Interviewer: What is the most distinctive residue at this site?

Designer: A methionine on a helix, whose flexible, greasy side chain is available to a binder. The target is Alba, an archaeal protein that binds DNA and RNA, and the binder is a nanobody. Every structure and outcome here is a computer prediction of binding, with nothing measured.

Interviewer: The target's sequence is: MAEESQVMIGKKPVMNYVVACLTAFNSGAKRVVVKARGRSISRAVDVVELLRRAFLKDLNIEKIEIGTQEMSSPDRPKTNVSTIEISLTKKE

The starting nanobody is: QVQLQESGGGLVQAGGSLRLSCAASGTSVNDNLFGWYRQAPGKEREFVATIFGDVLRLYADSVKGRFTISRDNAKNTVYLQMNSLKPEDTAVYYCAVILREDSDKMYWGQGTQVTVSS

The two are predicted to dock like this:
């Protein structure tokens, strides 16, 4: 039984990720971690704020971690991409 | 243009039941996130229940086990079955939708009054 669920924010509409988070909590997850990098970081915040604003008034932002992911490919110099992880719990 | 019309409110004794309807036009009840909210006098509007397609039905703790949200795709209508009503459920009930493609906005109906007497 999964206690923690992860949602990686990509290019889909914000609604898709909101529904994923709500579904995870509704299925029994104790923690949902919203992850994003680069341009998706603002969308991650949008997802979390819509969750809190419209559905889960008591949503707890347990932790916000920012960081850097180093990316490389055979054809390009190494690049650094900003990252965020937002850990969410519901109050009982 | 999105329009939501609630109906089904009224006066009911504690322990009774009511079914609210939200008829939608300009948007699909199957493709968007529909919900019910309520506002008692002097209080903030609060979340009651939401439905999204076949994948999600979510309820506020205060109504869980007593209220059931559902939809009829053919009638493009969302319902709220309210059982075991309490005086604390007295409020104006609003239907709302958040569009999948434009989640910045919530669209609201006009509201329907539910009054639960003891």
């Amino acid at each position: 039984m999964a206690e923690e669920s992860q949602v990686m924010i990509g290019k889909k509409p914000v609604m898709n990720y909101v529904v994923a988070c709500l579904t995870a909590f509704n299925s029994g997850a104790k923690r949902v971690v919203v992850k994003a990098r680069g341009r998706s970081i603002s969308r991650a915040v949008d997802v979390v704020e819509l969750l809190r604003r419209a559905f889960l008034k008591d949503l707890n932002i347990e932790k916000i971690e920012i960081g850097t992911q180093e990316m490389s490919s055979p054809d390009r110099p190494k690049t650094n991409v900003s990252t965020i992880e937002i850990s969410l719990t519901k109050k009982e | 243009q999105v329009q939501l019309q609630e109906s089904g409110g009224g006066l009911v004794q504690a322990g009774g039941s009511l079914r609210l309807s939200c008829a939608a036009s300009g948007t699909s009840v199957n493709d968007n996130l529909f919900g019910w909210y309520r506002q008692a006098p002097g209080k903030e509007r609060e979340f009651v229940a939401t439905i999204f397609g076949d994948v999600l039905r979510l309820y506020a703790d205060s109504v869980k086990g007593r209220f059931t949200i559902s939809r009829d795709n053919a009638k493009n209508t969302v319902y709220l079955q309210m059982n075991s009503l309490k005086p604390e459920d007295t409020a104006v009930y609003y239907c709302a939708v958040i569009l999948r493609e434009d989640s910045d906005k919530m669209y609201w109906g006009q509201g329907t009054q539910v009054t639960v007497s003891s």

How do they meet?

Designer: Numbering runs sequentially along each chain, without an antibody scheme. That methionine, target Met15, touches the binder's Leu33 in CDR1, Phe52 in CDR2, and Ile98 and Arg100 in CDR3. Target Phe55 meets binder Leu33, Ile98 and the framework's Phe47, along with CDR2's Thr50. Framework Tyr37 hydrogen-bonds to the backbone of target Ala54.

Interviewer: The first trial combines Leu33Thr and Leu58Gly. What happens?

Designer: It ranks far lower than the start, which is our reference. Binder Leu33 lies against target Met15 and Phe55, and Leu58, in CDR2, against target Asn26. The variant has no reliable placement. Both swaps remove hydrophobic surface, a plausible cause, but their effects cannot be separated.

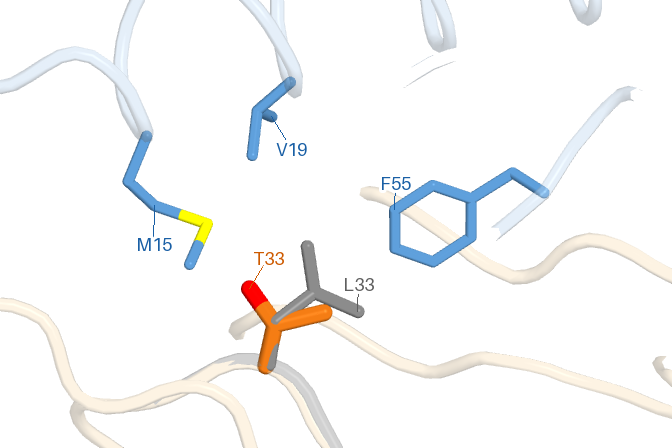
Leu33Thr laid onto the reference pose near target Met15, Val19 and Phe55, with the old side chain gray, the new one orange and target residues blue. Here and below, any dashes link polar atoms that lie close in one sampled model; some don't hold up in repeat predictions, and the text doesn't count them.

Interviewer: What about Val55Pro, in CDR2?

Designer: That is predicted to impair binding severely. Binder Val55 only grazes target Val19 and Thr23, so contacts hardly explain why the model can no longer place the nanobody. Proline restricts the backbone and may distort the loop.

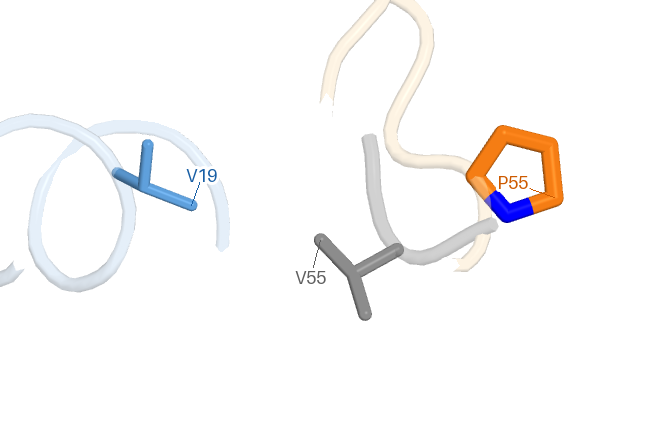
Val55Pro laid onto the reference pose beside target Val19.

Interviewer: And Leu56Phe with Arg100Trp?

Designer: The pair is predicted to be tolerated, ranking about level, and the reference stays. Binder Phe56 keeps the leucine's contact with target Leu22 and adds Val19. Trp100 keeps the arginine's contacts with target Pro13 and Met15, reaches Val19 and Asn16, and hydrogen-bonds to the latter. Binder Leu58 also gains target Leu22. However, binder Phe52 loses target Val19, and Arg57 loses its backbone hydrogen bond to target Asn26. The gains and losses may cancel.

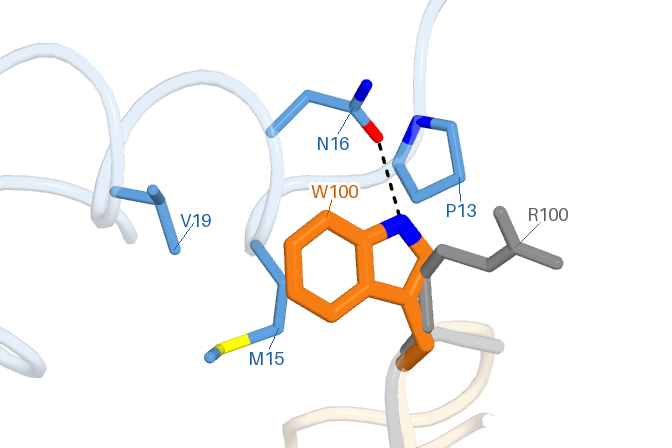
Arg100Trp with target Pro13, Met15, Asn16 and Val19.

Interviewer: How does Ile98Val fare?

Designer: It is expected to be a much weaker binder. Ile98 nestles among target Met15, Leu50 and Phe55, and with valine the model finds no convincing arrangement. Valine is just one carbon smaller, which suggests that this hydrophobic patch needs the isoleucine's full reach.

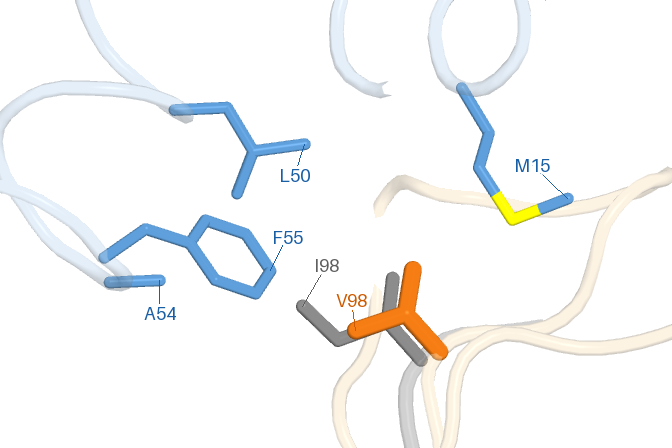
Ile98Val with target Met15, Leu50, Ala54 and Phe55.

Interviewer: What does Arg57Pro do in CDR2?

Designer: It makes binding far less likely, by the model. Binder Arg57 hydrogen-bonds to target Asn26 through its backbone, and the variant's pose is uncertain. Proline lacks an amide hydrogen and limits backbone angles, so it could disrupt that bond or the strand carrying it.

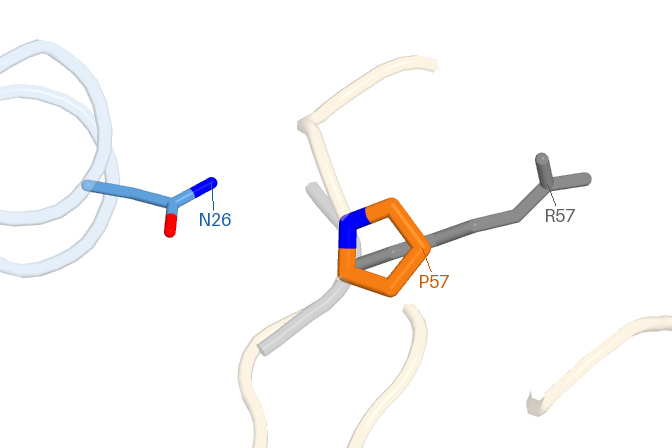
Arg57Pro laid onto the reference pose beside target Asn26.

Interviewer: Next is Leu56Trp, on its own.

Designer: It ranks far lower. Binder Leu56 rests on target Leu22, whereas the tryptophan variant yields no trustworthy complex. Phenylalanine is accommodated here, at least alongside Trp100, so the larger double ring may exceed the room beside the helix.

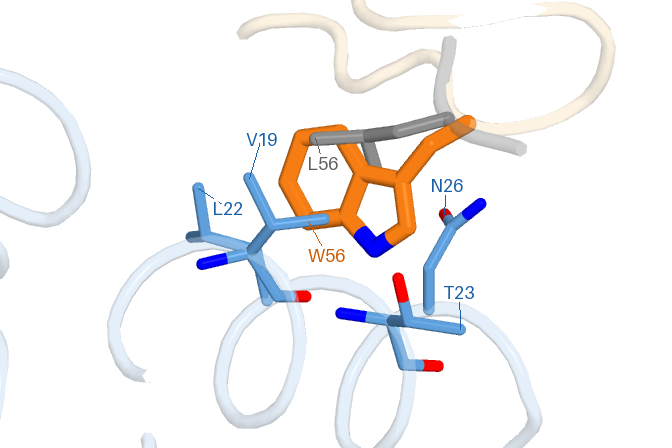
Leu56Trp laid onto the reference pose near target Val19, Leu22, Thr23 and Asn26.

Interviewer: What if position 98 takes a charge, with Ile98Arg?

Designer: The swap is predicted to be very damaging, and the start remains the reference. No dependable pose replaces the isoleucine's fit against target Met15, Leu50 and Phe55. Burying a charge among such residues is costly. Taken with valine, this suggests that both shape and hydrophobicity matter here.

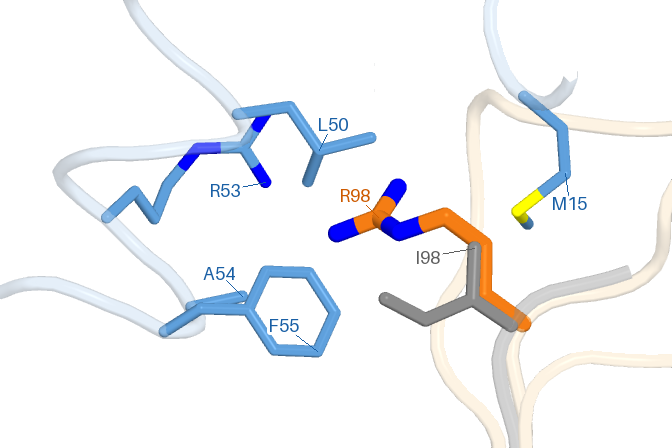
Ile98Arg laid onto the reference pose near target Met15, Leu50, Arg53, Ala54 and Phe55.

Interviewer: And Ser28Thr together with Arg100Tyr?

Designer: They are predicted to improve binding, and both carry forward into a new reference. Binder position 28, in CDR1, has no lasting contact as either residue. Tyr100 retains target Pro13 and Met15, and adds contact and a hydrogen bond with Asn16. A ring with a polar tip suits that mix of greasy and amide side chains. Tyrosine is therefore the likelier contributor, though no variant isolates it.

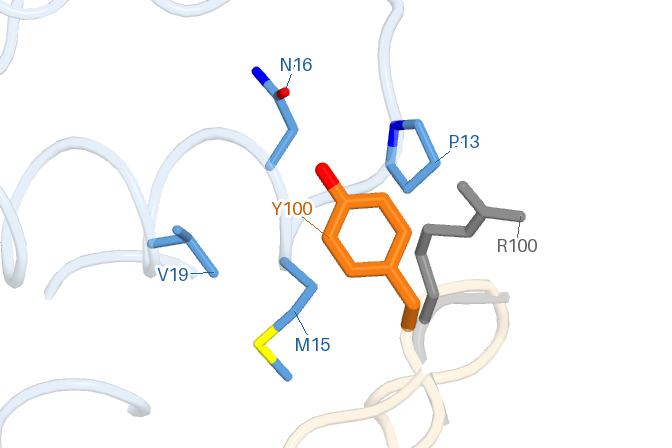
Arg100Tyr with target Pro13, Met15, Asn16 and Val19.

Interviewer: From that reference, how does Ser103Ala in CDR3 do?

Designer: It ranks lower. Binder Ser103 just brushes target Val14, Met15 and Leu50, while alanine makes firmer contact with Val14, so the contacts don't explain the drop. Perhaps the serine's hydroxyl helps shape the loop.

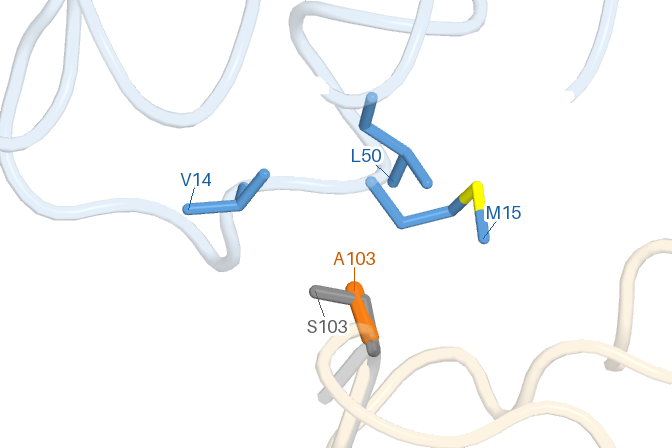
Ser103Ala with target Val14, Met15 and Leu50.

Interviewer: What about Phe52Leu with Tyr100Asp?

Designer: The model expects a far weaker binder. In the reference, binder Phe52 covers target Val19, and Tyr100 engages Pro13, Met15 and Asn16. The variant cannot be placed with confidence. Two rings go at once, and aspartate brings a short, charged group toward a largely nonpolar surface. Either swap could be responsible.

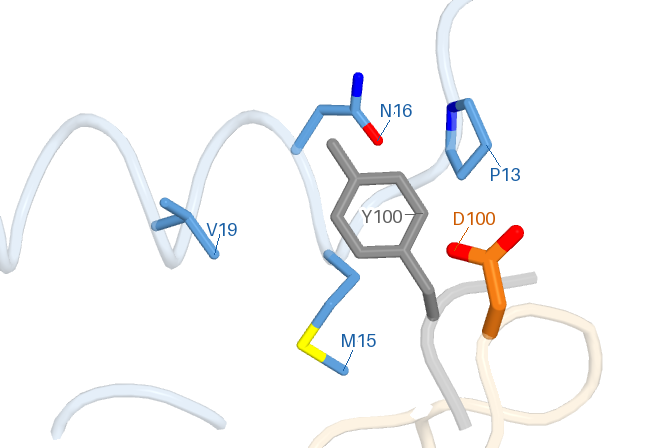
Tyr100Asp with target Pro13, Met15, Asn16 and Val19.

Interviewer: And Tyr100Arg with Ser103Pro?

Designer: Binding is predicted to be badly impaired, with no settled pose. The pair gives up the binder's tyrosine, which bonds to target Asn16, and stiffens the loop near target Val14. Arginine at 100 is compatible with a defined pose in the starting design, so I suspect the proline, although it is never tried alone.

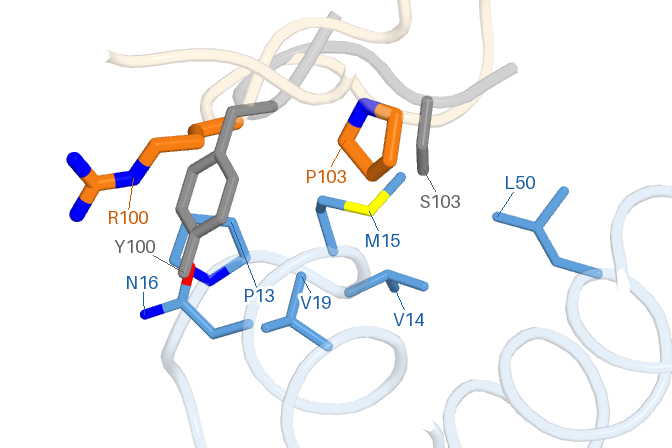
Tyr100Arg and Ser103Pro with target Pro13, Val14, Met15, Asn16, Val19 and Leu50.

Interviewer: The next trial pairs Leu33Arg with Leu56Ile.

Designer: It ranks far below the reference. The binder's leucines meet target Met15 and Phe55 from position 33, and Leu22 from 56, but the variant's placement is unresolved. Arginine would push a charge into the hydrophobic center, and isoleucine branches closer to the backbone than leucine. Both could contribute.

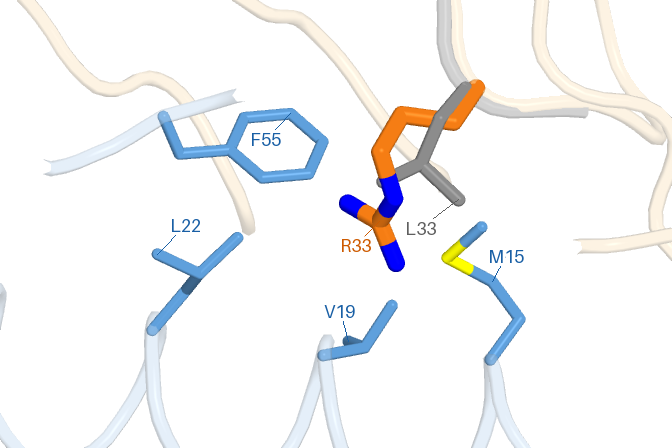
Leu33Arg laid onto the reference pose near target Met15, Val19, Leu22 and Phe55.

Interviewer: How about Phe52Gln with Met106Tyr?

Designer: By the model, this one is much less likely to bind, and no clear complex emerges. Glutamine puts a polar amide where the binder's ring covers target Val19. Binder Met106, in CDR3, only skims target Ala54, and tyrosine might crowd that spot. Both variants lacking Phe52 do poorly, but each carries another swap.

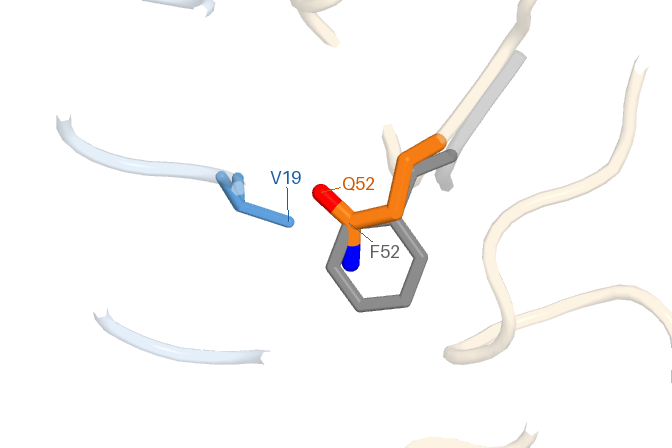
Phe52Gln beside target Val19.

Interviewer: And Leu56Tyr combined with Ser103Ala?

Designer: That is predicted to be highly damaging. The reference has binder Leu56 on target Leu22 and Ser103 near target Val14, while the variant has no credible pose. Ser103Ala alone costs less and keeps a pose, so the tyrosine seems to add harm. Like tryptophan, it is larger than phenylalanine and brings a polar group.

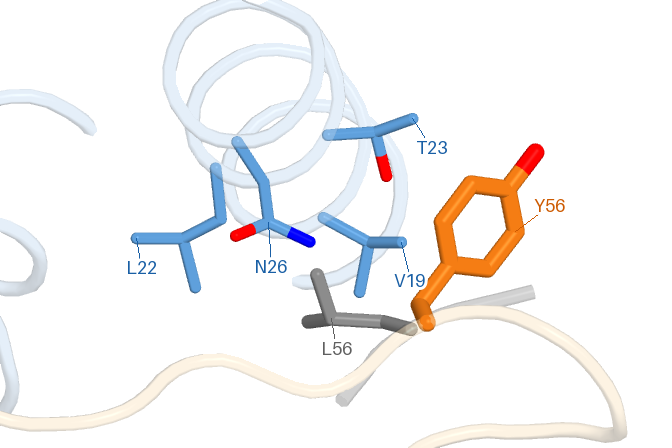
Leu56Tyr laid onto the reference pose near target Val19, Leu22, Thr23 and Asn26.

Interviewer: What does Ser103Val do alone?

Designer: It ranks far lower, so the reference holds. The serine's light touch on target Val14, Met15 and Leu50 gives way to an uncertain placement. Those greasy neighbors might seem to invite valine, but like alanine it lacks the hydroxyl, and its extra bulk may also crowd the loop.

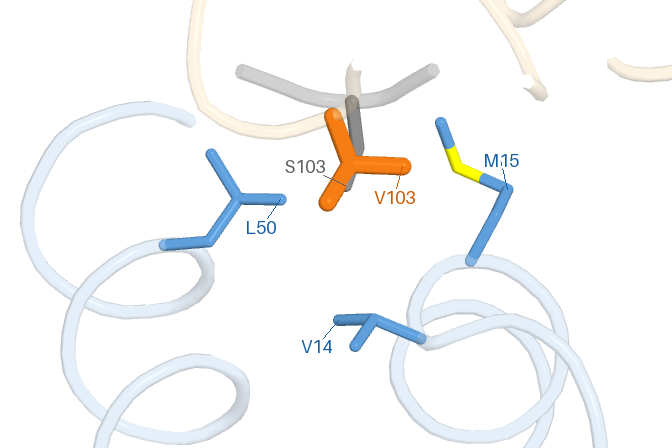
Ser103Val with target Val14, Met15 and Leu50.

Interviewer: And Leu58Phe?

Designer: It is predicted to be advantageous and becomes the reference. Binder Leu58 by now touches target Leu22 as well as Asn26. Phenylalanine keeps both and extends to the target's own Leu56, in a loop. The broader ring probably covers hydrophobic surface that leucine cannot reach, and this time the swap stands alone.

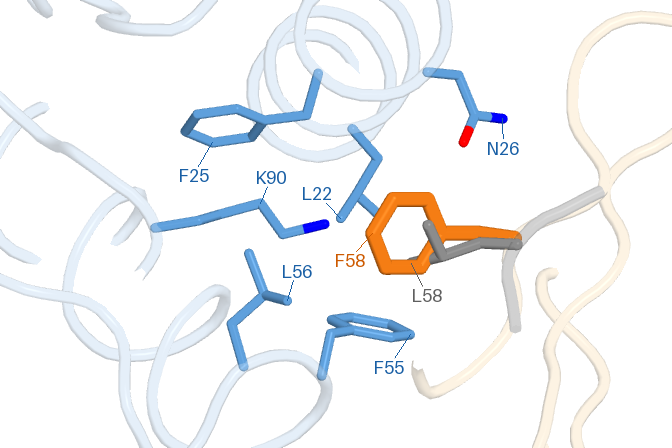
Leu58Phe with target Leu22, Phe25, Asn26, Phe55, Leu56 and Lys90.

Interviewer: Which design is best overall?

Designer: The one carrying Ser28Thr, Arg100Tyr and Leu58Phe. It ranks far higher than the start, with a confidently modelled interface. At the edge, framework Asp61 forms a salt bridge with target Lys90, though binder Lys64 puts a like charge nearby.

Its sequence is: QVQLQESGGGLVQAGGSLRLSCAASGTTVNDNLFGWYRQAPGKEREFVATIFGDVLRFYADSVKGRFTISRDNAKNTVYLQMNSLKPEDTAVYYCAVILYEDSDKMYWGQGTQVTVSS

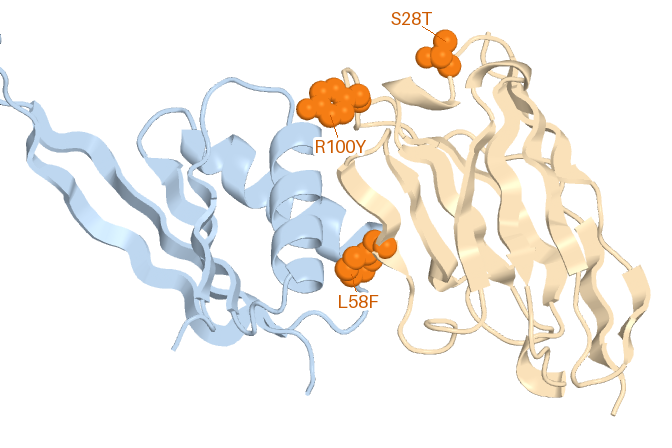
The whole final complex, with the target pale blue, the binder pale orange and side chains that differ from the start as orange spheres.

Interviewer: So what does this target want from a binder?

Designer: The predictions favor a closely fitted hydrophobic center. Binder Leu33 and Ile98 cover target Met15 and Phe55, with Phe47 and Thr50 also on that phenylalanine. Binder Phe52 and Leu56 cover target Val19, and the leucine also meets Leu22. On the flanks, the predictions favor rings: phenylalanine at binder 58, reaching target Leu22 and Leu56, and probably tyrosine at 100, spanning target Pro13, Met15 and Asn16. The best design also retains hydrogen bonds from binder Tyr37 to the target's Ala54 backbone, and from the Arg57 backbone to target Asn26.

In the binder, the predictions argue against shrinking or charging position 98, putting proline at 55 or 57, going larger than phenylalanine at 56, and trading the small, polar Ser103 for a hydrophobic residue. Polar replacements at 33 and 52 also look unfavorable, though that evidence comes only from paired swaps.